The target was a VOC domain-containing protein.

Target sequence: MKPALFEHVNVTVSDPKKTAAMLVDLFGWHVRWEGPAKYDGYTVHVGTDDEYIALYALPKQDRMDEESYYRTGAVNHFGILVEDLDAAEQRILKSGLKTHSHQTYDPGSRFYFHDHDGIEWEIVSYV

Starting binder sequence: NLLDYKKVKTLKDLVPVFKVLKEAIESGDYENLKKFYDNINELQKRLESLDISEEVSSNAGRAIGIVAAAYKGKMTEDRLKKLKEYIAFLEKQ

Predicted complex (target, then binder):
Amino acid sequence: MKPALFEHVNVTVSDPKKTAAMLVDLFGWHVRWEGPAKYDGYTVHVGTDDEYIALYALPKQDRMDEESYYRTGAVNHFGILVEDLDAAEQRILKSGLKTHSHQTYDPGSRFYFHDHDGIEWEIVSYV
Amino acid sequence: NLLDYKKVKTLKDLVPVFKVLKEAIESGDYENLKKFYDNINELQKRLESLDISEEVSSNAGRAIGIVAAAYKGKMTEDRLKKLKEYIAFLEKQ
Repeated sequence: MKPALFEHVNVTVSDPKKTAAMLVDLFGWHVRWEGPAKYDGYTVHVGTDDEYIALYALPKQDRMDEESYYRTGAVNHFGILVEDLDAAEQRILKSGLKTHSHQTYDPGSRFYFHDHDGIEWEIVSYV
Repeated sequence: NLLDYKKVKTLKDLVPVFKVLKEAIESGDYENLKKFYDNINELQKRLESLDISEEVSSNAGRAIGIVAAAYKGKMTEDRLKKLKEYIAFLEKQ
């Protein structure tokens, strides 16, 4: 049986265009599509040709609280695979974001950063 | 034995570990690099238990990552330069 592929996730953000611009700059992704979405919202699809994040906003939304780790069904972070962990970190630092929690556990190395909405990104490399 | 991570109780104990590993990288000492890698999760857990700042912990974590890359045959001149910088930073703490 050919396994199904993870194709996208939908995430509420404060400003889909702002987050998309960050992800284009940091990860080399591209905007696949953008436009009106459910409930008079707006969405930007950003990623590669194969996978993407659907960034979604309504005119008004609440910030997710800091207790996501205590909530069933919450997402704690998104993992992003890169080949060159140090190069990825330098791009993130140059953009004015802070990195933290550099850890190496077999088989990989990773670090984390939080974006302007408090979304946690794990950057990981297995090389 | 410096690669016995149970004996690492402070940052001062950790710095010699990284120096031994840097020398192993420079001399091609696969046995020491393998011993490091076989116990890498213990080293990382020990690092996380130390009473040190996030900045110090992250620089040590970055150093561990470079030594792991060296064991996997992925060492570069840039990585070696960065490893030396991280060790120097840790020594000054």

All structures and effects on binding described here were computed from predicted models of the interface, and none was measured.

## Variant 1: Asn41, Gln44 and Ser58

Our calculations indicated that mutating the binder's Asn41 to Phe, Gln44 to Lys and Ser58 to Phe strongly disfavored complex formation. In the starting design, which remained the parent (the best design so far), Asn41 and Gln44 of helix 2 hydrogen-bonded to the target backbone at Asp106 and Thr104, respectively. Ser58 of helix 3 bonded to target Ser101 and His102. Phenylalanine side chains cannot replace such bonds, but no reliable complex emerged to show which mutation mattered.

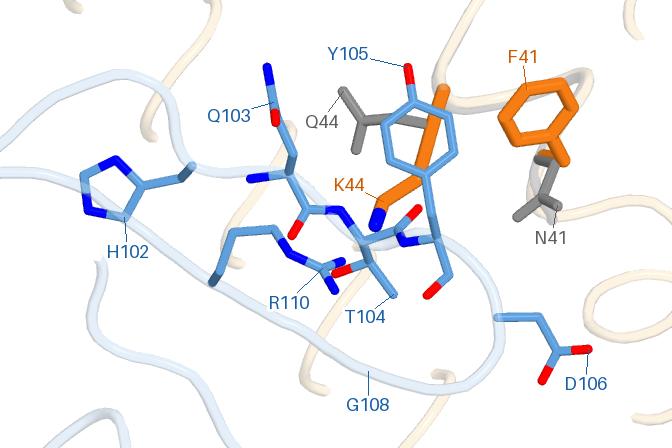
Gln44 to Lys and Asn41 to Phe, overlaid on the parent's pose near target Thr104, Tyr105 and Asp106, with old side chains gray, new ones orange and target residues blue. Here and below, any dashes link polar atoms that lie close in one sampled model; only those that persist from model to model count as bonds in the text.

## Variant 2: Asp78

With Asp78 to Glu, predicted affinity stayed about where it was. This helix 4 position made no persistent target contact with either side chain, and the charge was unchanged. The parent was kept.

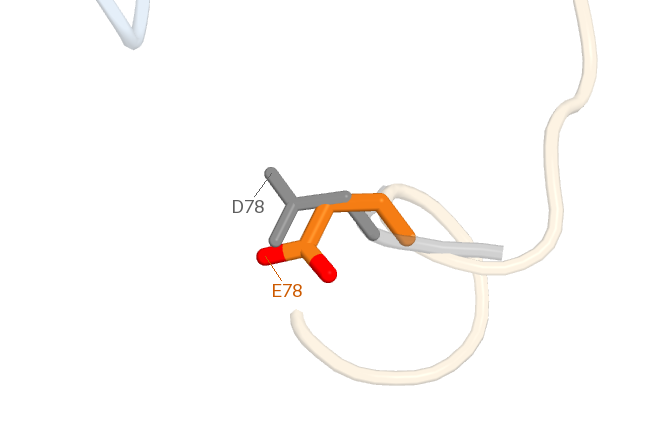
Asp78 to Glu, with no target residue close enough to draw.

## Variant 3: Glu54, Gly61 and Ile64

Glu54 to Met, Gly61 to Leu and Ile64 to Val together seemed to hurt modelled binding severely, and were discarded. Along the parent's helix 3, Glu54 lay against target His100, Gly61 grazed target His102 and Thr104, and Ile64 packed against that threonine. Leucine may have been too bulky for the glycine's place, although the variant could not be positioned reliably enough to tell.

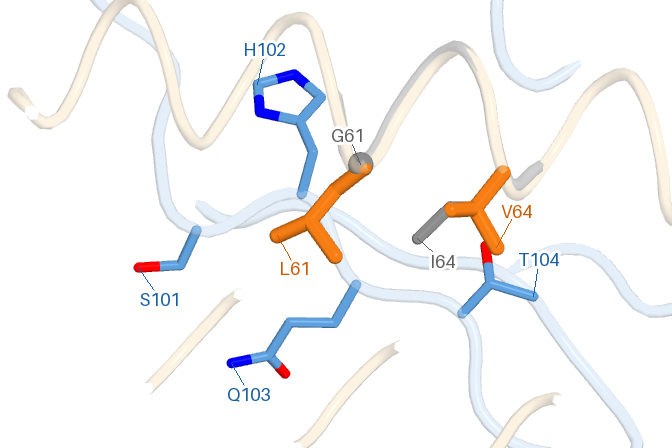
Gly61 to Leu and Ile64 to Val, overlaid on the parent's pose near target His102 and Thr104.

## Variant 4: Gln44, Lys45 and Glu54

The combination of Gln44 to Phe, Lys45 to Gln and Glu54 to Gln was judged highly detrimental to predicted binding, and was dropped. Gln44 had rested along the target strand from Gln103 to Tyr105, with Lys45 also against that tyrosine. Losing the glutamine's bond to the strand's backbone was one possible cause, but the complex was too uncertain to inspect.

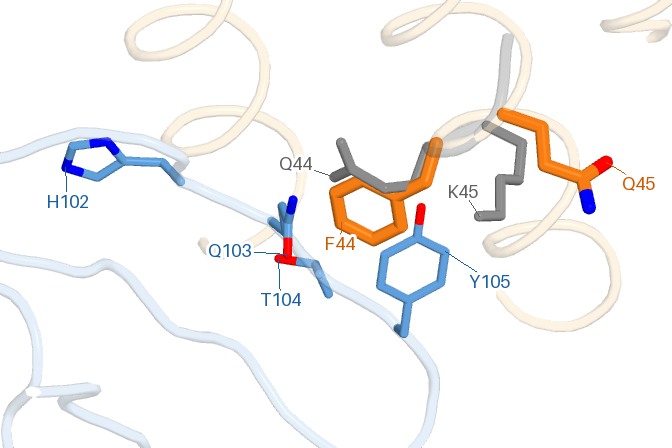
Gln44 to Phe and Lys45 to Gln, overlaid on the parent's pose near target Gln103, Thr104 and Tyr105.

## Variant 5: Glu48, Glu54 and Lys74

For the variant with Glu48 to Met, Glu54 to Lys and Lys74 to Arg, computed affinity stayed level with the parent, which was retained. Met48 packed against target Gln103 but gave up the glutamate's hydrogen bonds to it and to target Tyr105. Lys54 left the interface, while Arg74, in a loop, preserved contact with target Val127. A salt bridge to target Asp86 passed from binder Lys82 to Arg79. The lost contacts were apparently dispensable or compensated.

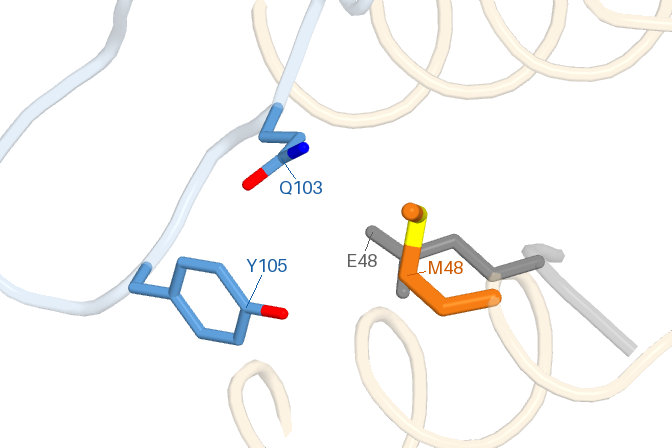
Glu48 to Met beside target Gln103 and Tyr105.

## Variant 6: Lys72

Our calculations indicated that Lys72 to Val greatly disfavored complex formation, so it was not adopted. From helix 3, the lysine had hydrogen-bonded to the backbone of target Pro107. No dependable complex was obtained with valine, which is short, nonpolar and less suited to helices. The lysine's reach and amino group were therefore probably important.

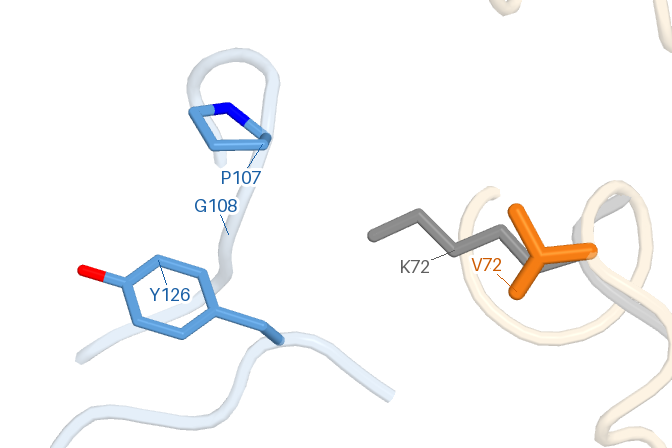
Lys72 to Val, overlaid on the parent's pose near target Pro107, Gly108 and Tyr126.

## Variant 7: Asn41, Gln44 and Glu54

With Asn41 to Asp, Gln44 to Tyr and Glu54 to Asn, predicted affinity fell sharply, and the parent stood. The first two mutations removed amides that had bonded to the target backbone, and one placed a negative charge near target Asp106. Either might have interfered, but without a credible binding pose the three effects could not be separated.

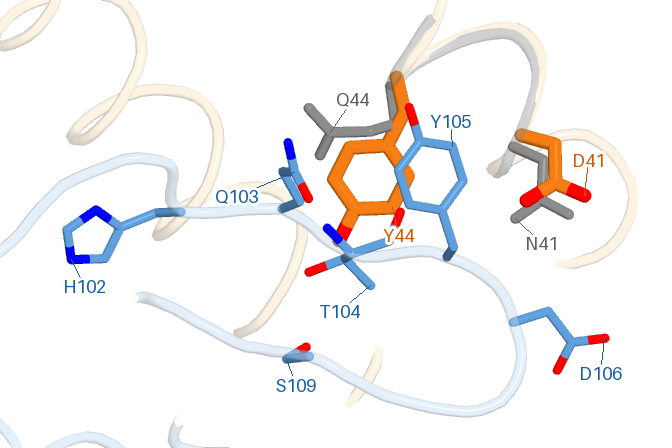
Gln44 to Tyr and Asn41 to Asp, overlaid on the parent's pose near target Thr104, Tyr105 and Asp106.

## Variant 8: Gly65

Gly65 to Arg seemed to help modelled binding, and this variant became the parent. The glycine had offered only a backbone hydrogen bond to target Thr104. Arginine packed against target Leu85 and Ser109 and formed salt bridges with target Asp86 and Glu89. Nearby, binder Arg62 gained a bond to target Thr99 and binder Arg79 paired with target Asp84, while bonds to target Ser101 disappeared. The benefit could have come from charge pairing, or from replacing a flexible glycine within helix 3.

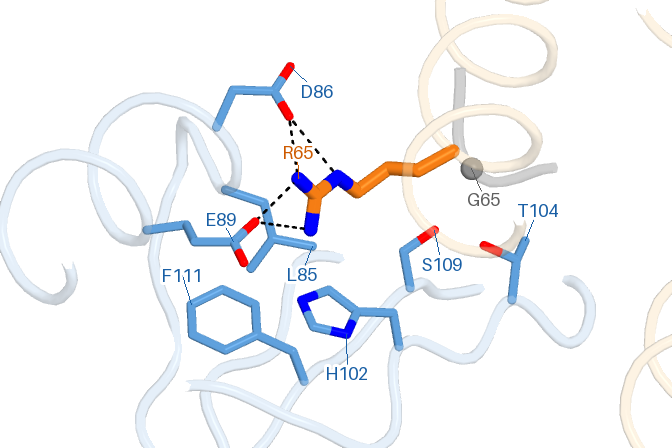
Gly65 to Arg among target Leu85, Asp86, Glu89 and Ser109.

## Variant 9: Ile40

Ile40 to Val was judged beneficial to predicted binding and was carried forward. Both side chains packed from helix 2 against target Thr104, so the contacts did not explain the gain from removing one carbon.

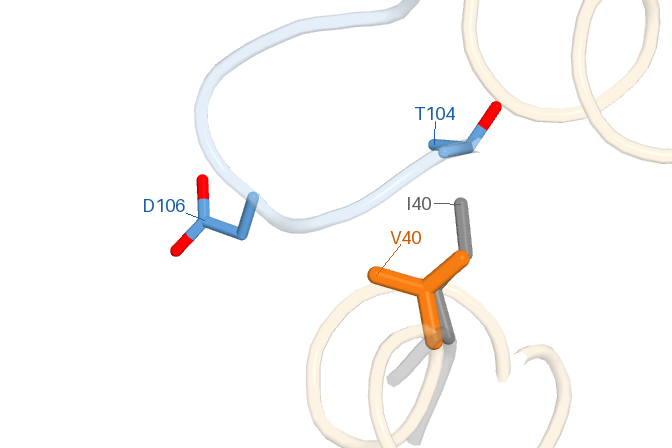
Ile40 to Val beside target Thr104 and Asp106.

## Variant 10: Asn41, Arg62 and Lys82

For the variant with Asn41 to Leu, Arg62 to Tyr and Lys82 to Asn, computed affinity fell far below that of the parent, which was kept. Leu41 still touched target Tyr105 but lost the bond to the target backbone, and binder Gln44 and Glu48 lost contact with that tyrosine. Tyr62 exchanged a salt bridge with target Glu89 for a hydrogen bond and no longer bonded to target Thr99. Asn82 lost the lysine's faint contacts. The polar losses at 41 and 62 were the likelier causes.

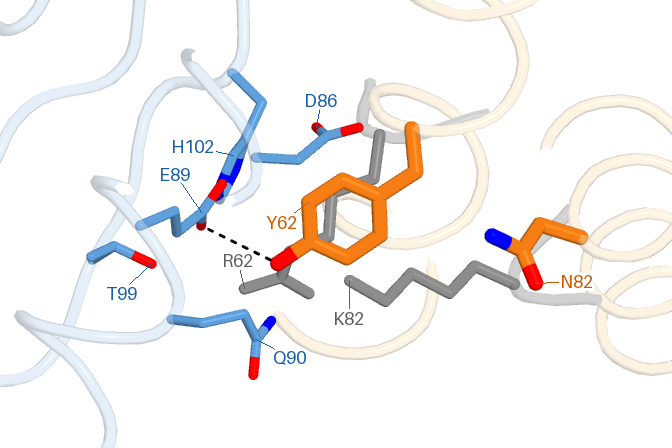
Arg62 to Tyr and Lys82 to Asn near target Asp86, Glu89, Thr99 and His102.

## Variant 11: Lys35, Ile64 and Arg65

Our calculations indicated that Lys35 to Glu, Ile64 to Leu and Arg65 to Ala were together roughly neutral toward complex formation, and they were not retained. Position 35 stayed outside the interface, and Leu64 packed against target Thr104 as isoleucine had. Ala65 gave up the arginine's salt bridges, but binder Tyr86 now bonded to target Asp86, and binder Lys74 met target Val127. These contacts may have compensated.

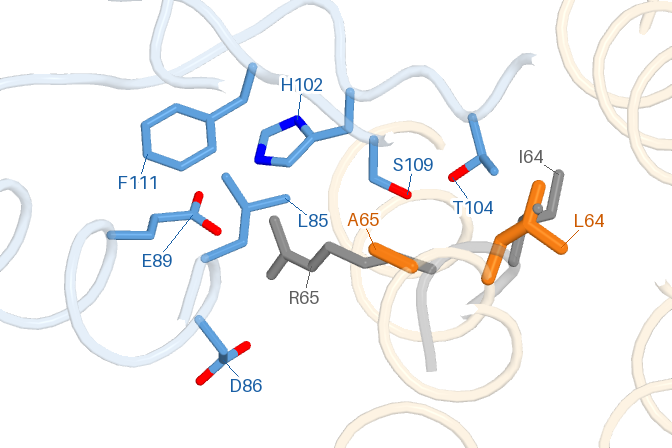
Arg65 to Ala and Ile64 to Leu near target Leu85, Asp86, Glu89 and Thr104.

## Variant 12: Lys35, Asp38 and Arg65

With Lys35 to Glu, Asp38 to Glu and Arg65 to Ala, predicted affinity hardly moved, leaving the parent in place. Neither helix 2 position engaged the target. Ala65 only brushed target Leu85, Thr104 and Ser109, and binder Tyr86 again bonded to target Asp86. Arginine's earlier advantage may thus have owed something to removing glycine, since alanine also favors helices.

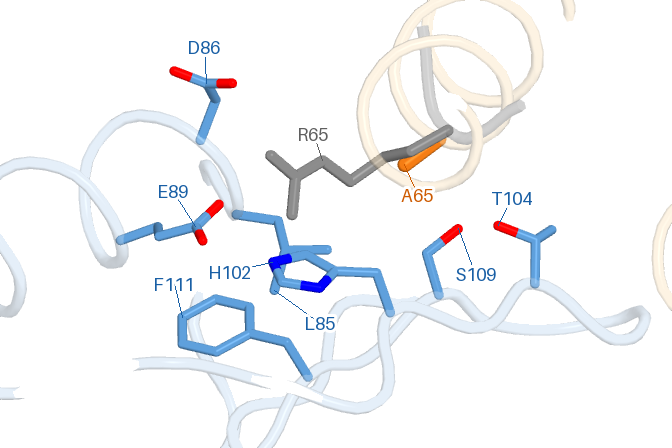
Arg65 to Ala near target Leu85, Thr104 and Ser109.

## Variant 13: Gly61

Gly61 to Ala seemed to hurt modelled binding and was rejected. The added methyl group pressed against target His102, which glycine had only grazed, and binder Glu54 lost contact with target His100. Together with the leucine in variant 3, this suggested that helix 3 passed too close to the target here to accommodate a side chain.

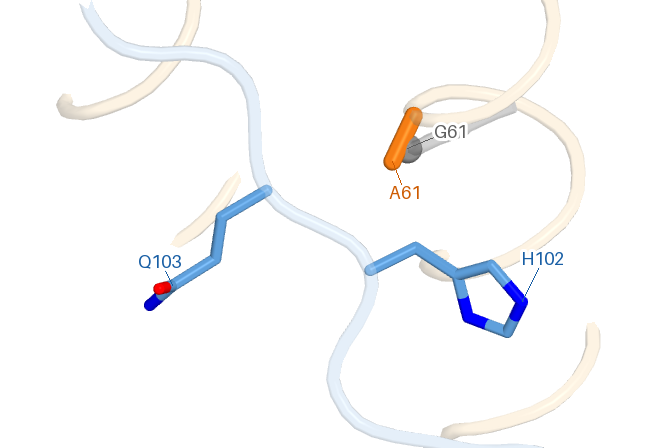
Gly61 to Ala beside target His102 and Gln103.

## Variant 14: Asn41

Asn41 to Glu was judged detrimental to predicted binding, and asparagine was kept. Glutamate still lay against target Tyr105 but lost the hydrogen bond to the backbone of target Asp106. Binder Gln44 gained a bond to target His102 while losing its packing against target Thr104. Every variant altering position 41 had fared worse, consistent with a need for the short, neutral amide.

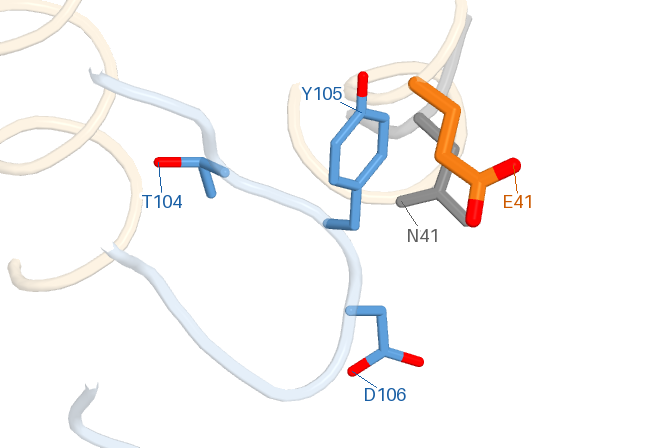
Asn41 to Glu beside target Thr104, Tyr105 and Asp106.

## Variant 15: Arg65, Met75 and Asp78

For the variant with Arg65 to Ala, Met75 to Ile and Asp78 to Glu, computed affinity rose, making it the new parent. Ala65 again traded salt bridges for light contact, and neither loop position 75 nor position 78 engaged the target. Binder Lys72 gained packing against target Tyr126, and the contacts of binder Lys74 and Tyr86 reappeared. The mutations at 65 and 78 had featured in neutral variants, hinting at a role for Ile75, but it was never tested alone.

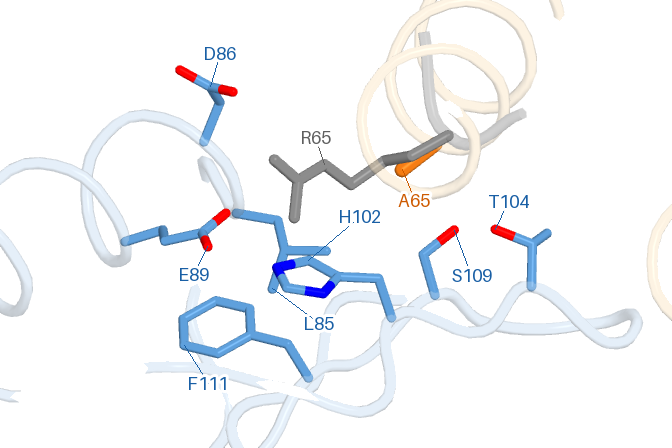
Arg65 to Ala near target Leu85, Asp86, Thr104 and Ser109.

## Variant 16: Lys82

Our calculations indicated that Lys82 to Arg was essentially neutral toward complex formation, so lysine stayed. From helix 4, arginine packed against target Asp86 and Gln90, which lysine had scarcely reached, and formed a salt bridge with the aspartate. Such a pair may gain little when it must compete with water.

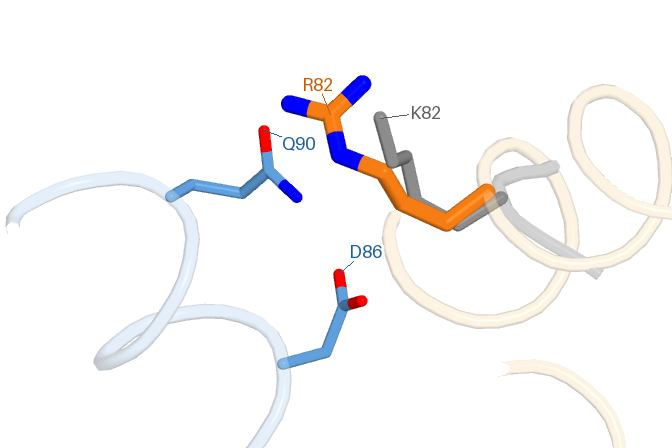
Lys82 to Arg beside target Asp86 and Gln90.

## Variant 17: Glu48, Ala69 and Tyr86

With Glu48 to Lys, Ala69 to Glu and Tyr86 to Asn, predicted affinity fell, and the parent was retained. Lys48 lost the hydrogen bonds to target Gln103 and Tyr105, Glu69 lost a slight contact with target Val127, and Asn86 lost the tyrosine's bonds to target Asp86 and Gln90. Restored bonds from helix 3 to target Ser101 apparently did not compensate. Since methionine at 48 had been tolerated in variant 5, the missing bonds there were unlikely to be the whole explanation.

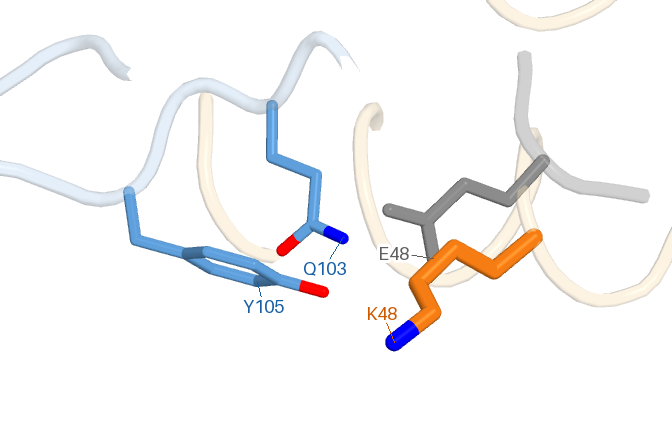
Glu48 to Lys beside target Gln103 and Tyr105.

## Variant 18: Ser58

Ser58 to Asn seemed not to matter for modelled binding and was not carried forward. Asparagine preserved the serine's packing and hydrogen bond with target His102 and added a bond to the backbone of target Thr99. Either small polar residue appeared adequate.

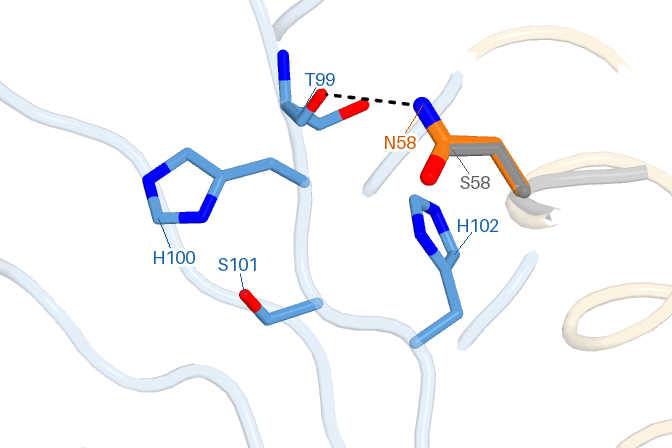
Ser58 to Asn near target Thr99, Ser101 and His102.

## Variant 19: Tyr37, Glu48 and Arg62

The combination of Tyr37 to Gln, Glu48 to Ile and Arg62 to Asp was judged severely detrimental to predicted binding, and was discarded. Tyr37 of helix 2 had packed against and bonded to target Asp106, Glu48 had bonded to the target strand, and Arg62 had paired with target Glu89. Aspartate at 62 would be expected to repel that glutamate, although no trustworthy complex was available to confirm this.

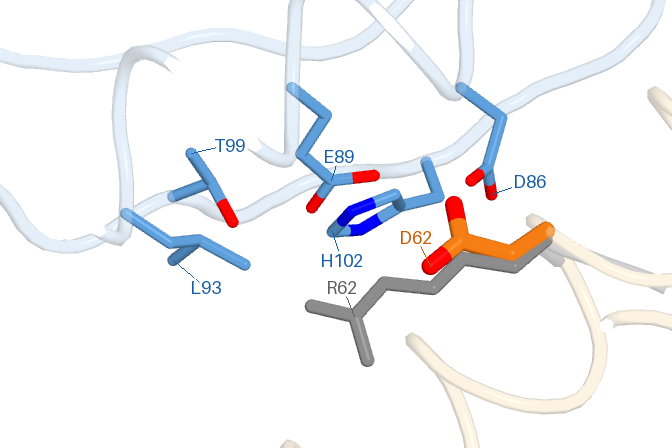
Arg62 to Asp, overlaid on the parent's pose near target Glu89, Thr99 and His102.

## The resulting design

Variant 15 was the best overall, with a confidently modelled interface and much better predicted binding than the starting design. It carried Ile40 to Val, Gly65 to Ala (by way of Arg), Met75 to Ile and Asp78 to Glu.

Final binder sequence: NLLDYKKVKTLKDLVPVFKVLKEAIESGDYENLKKFYDNVNELQKRLESLDISEEVSSNAGRAIAIVAAAYKGKITEERLKKLKEYIAFLEKQ

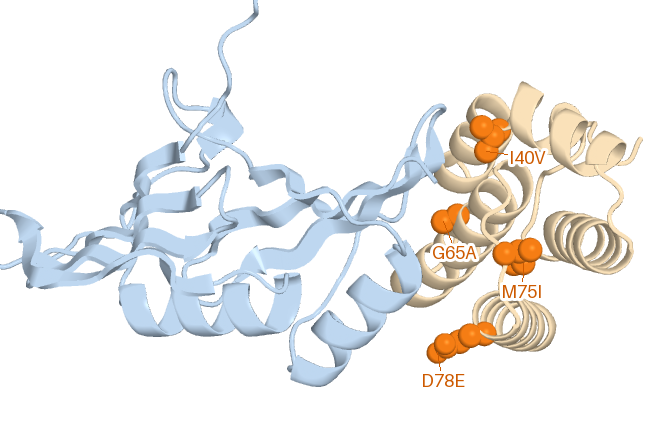
The final complex, with the target pale blue, the binder pale orange and side chains that differ from the start as orange spheres.

## What the target asked of a binder

The predictions favored a binder whose helices 2 and 3 met the target from His102 to Pro107. On helix 2, Asn41 and Gln44 supplied neutral amides for the target backbone, and Tyr37 bonded to target Asp106, though only Asn41 among these was tested alone. Target Thr104 suited aliphatic packing, with valine preferred to isoleucine at binder position 40 and isoleucine or leucine at 64.

On helix 3, the models favored a small polar residue at 58, glycine at 61, arginine at 62 facing target Glu89, alanine or arginine at 65, and lysine at 72 reaching the target backbone. On helix 4, Arg79 met target Asp84, and Tyr86 met target Asp86 and Gln90. Support for positions 62, 64 and 86 came only from combined mutations, and for 79 only from contacts.

The calculations argued against adding bulk at 61, replacing the amides at 41 and 44, or putting a short nonpolar residue at 72. Extra contacts at 58 and 82 brought no predicted gain, so preserving close fit and the backbone bonds from 41, 44 and 72 appeared more valuable than adding interactions.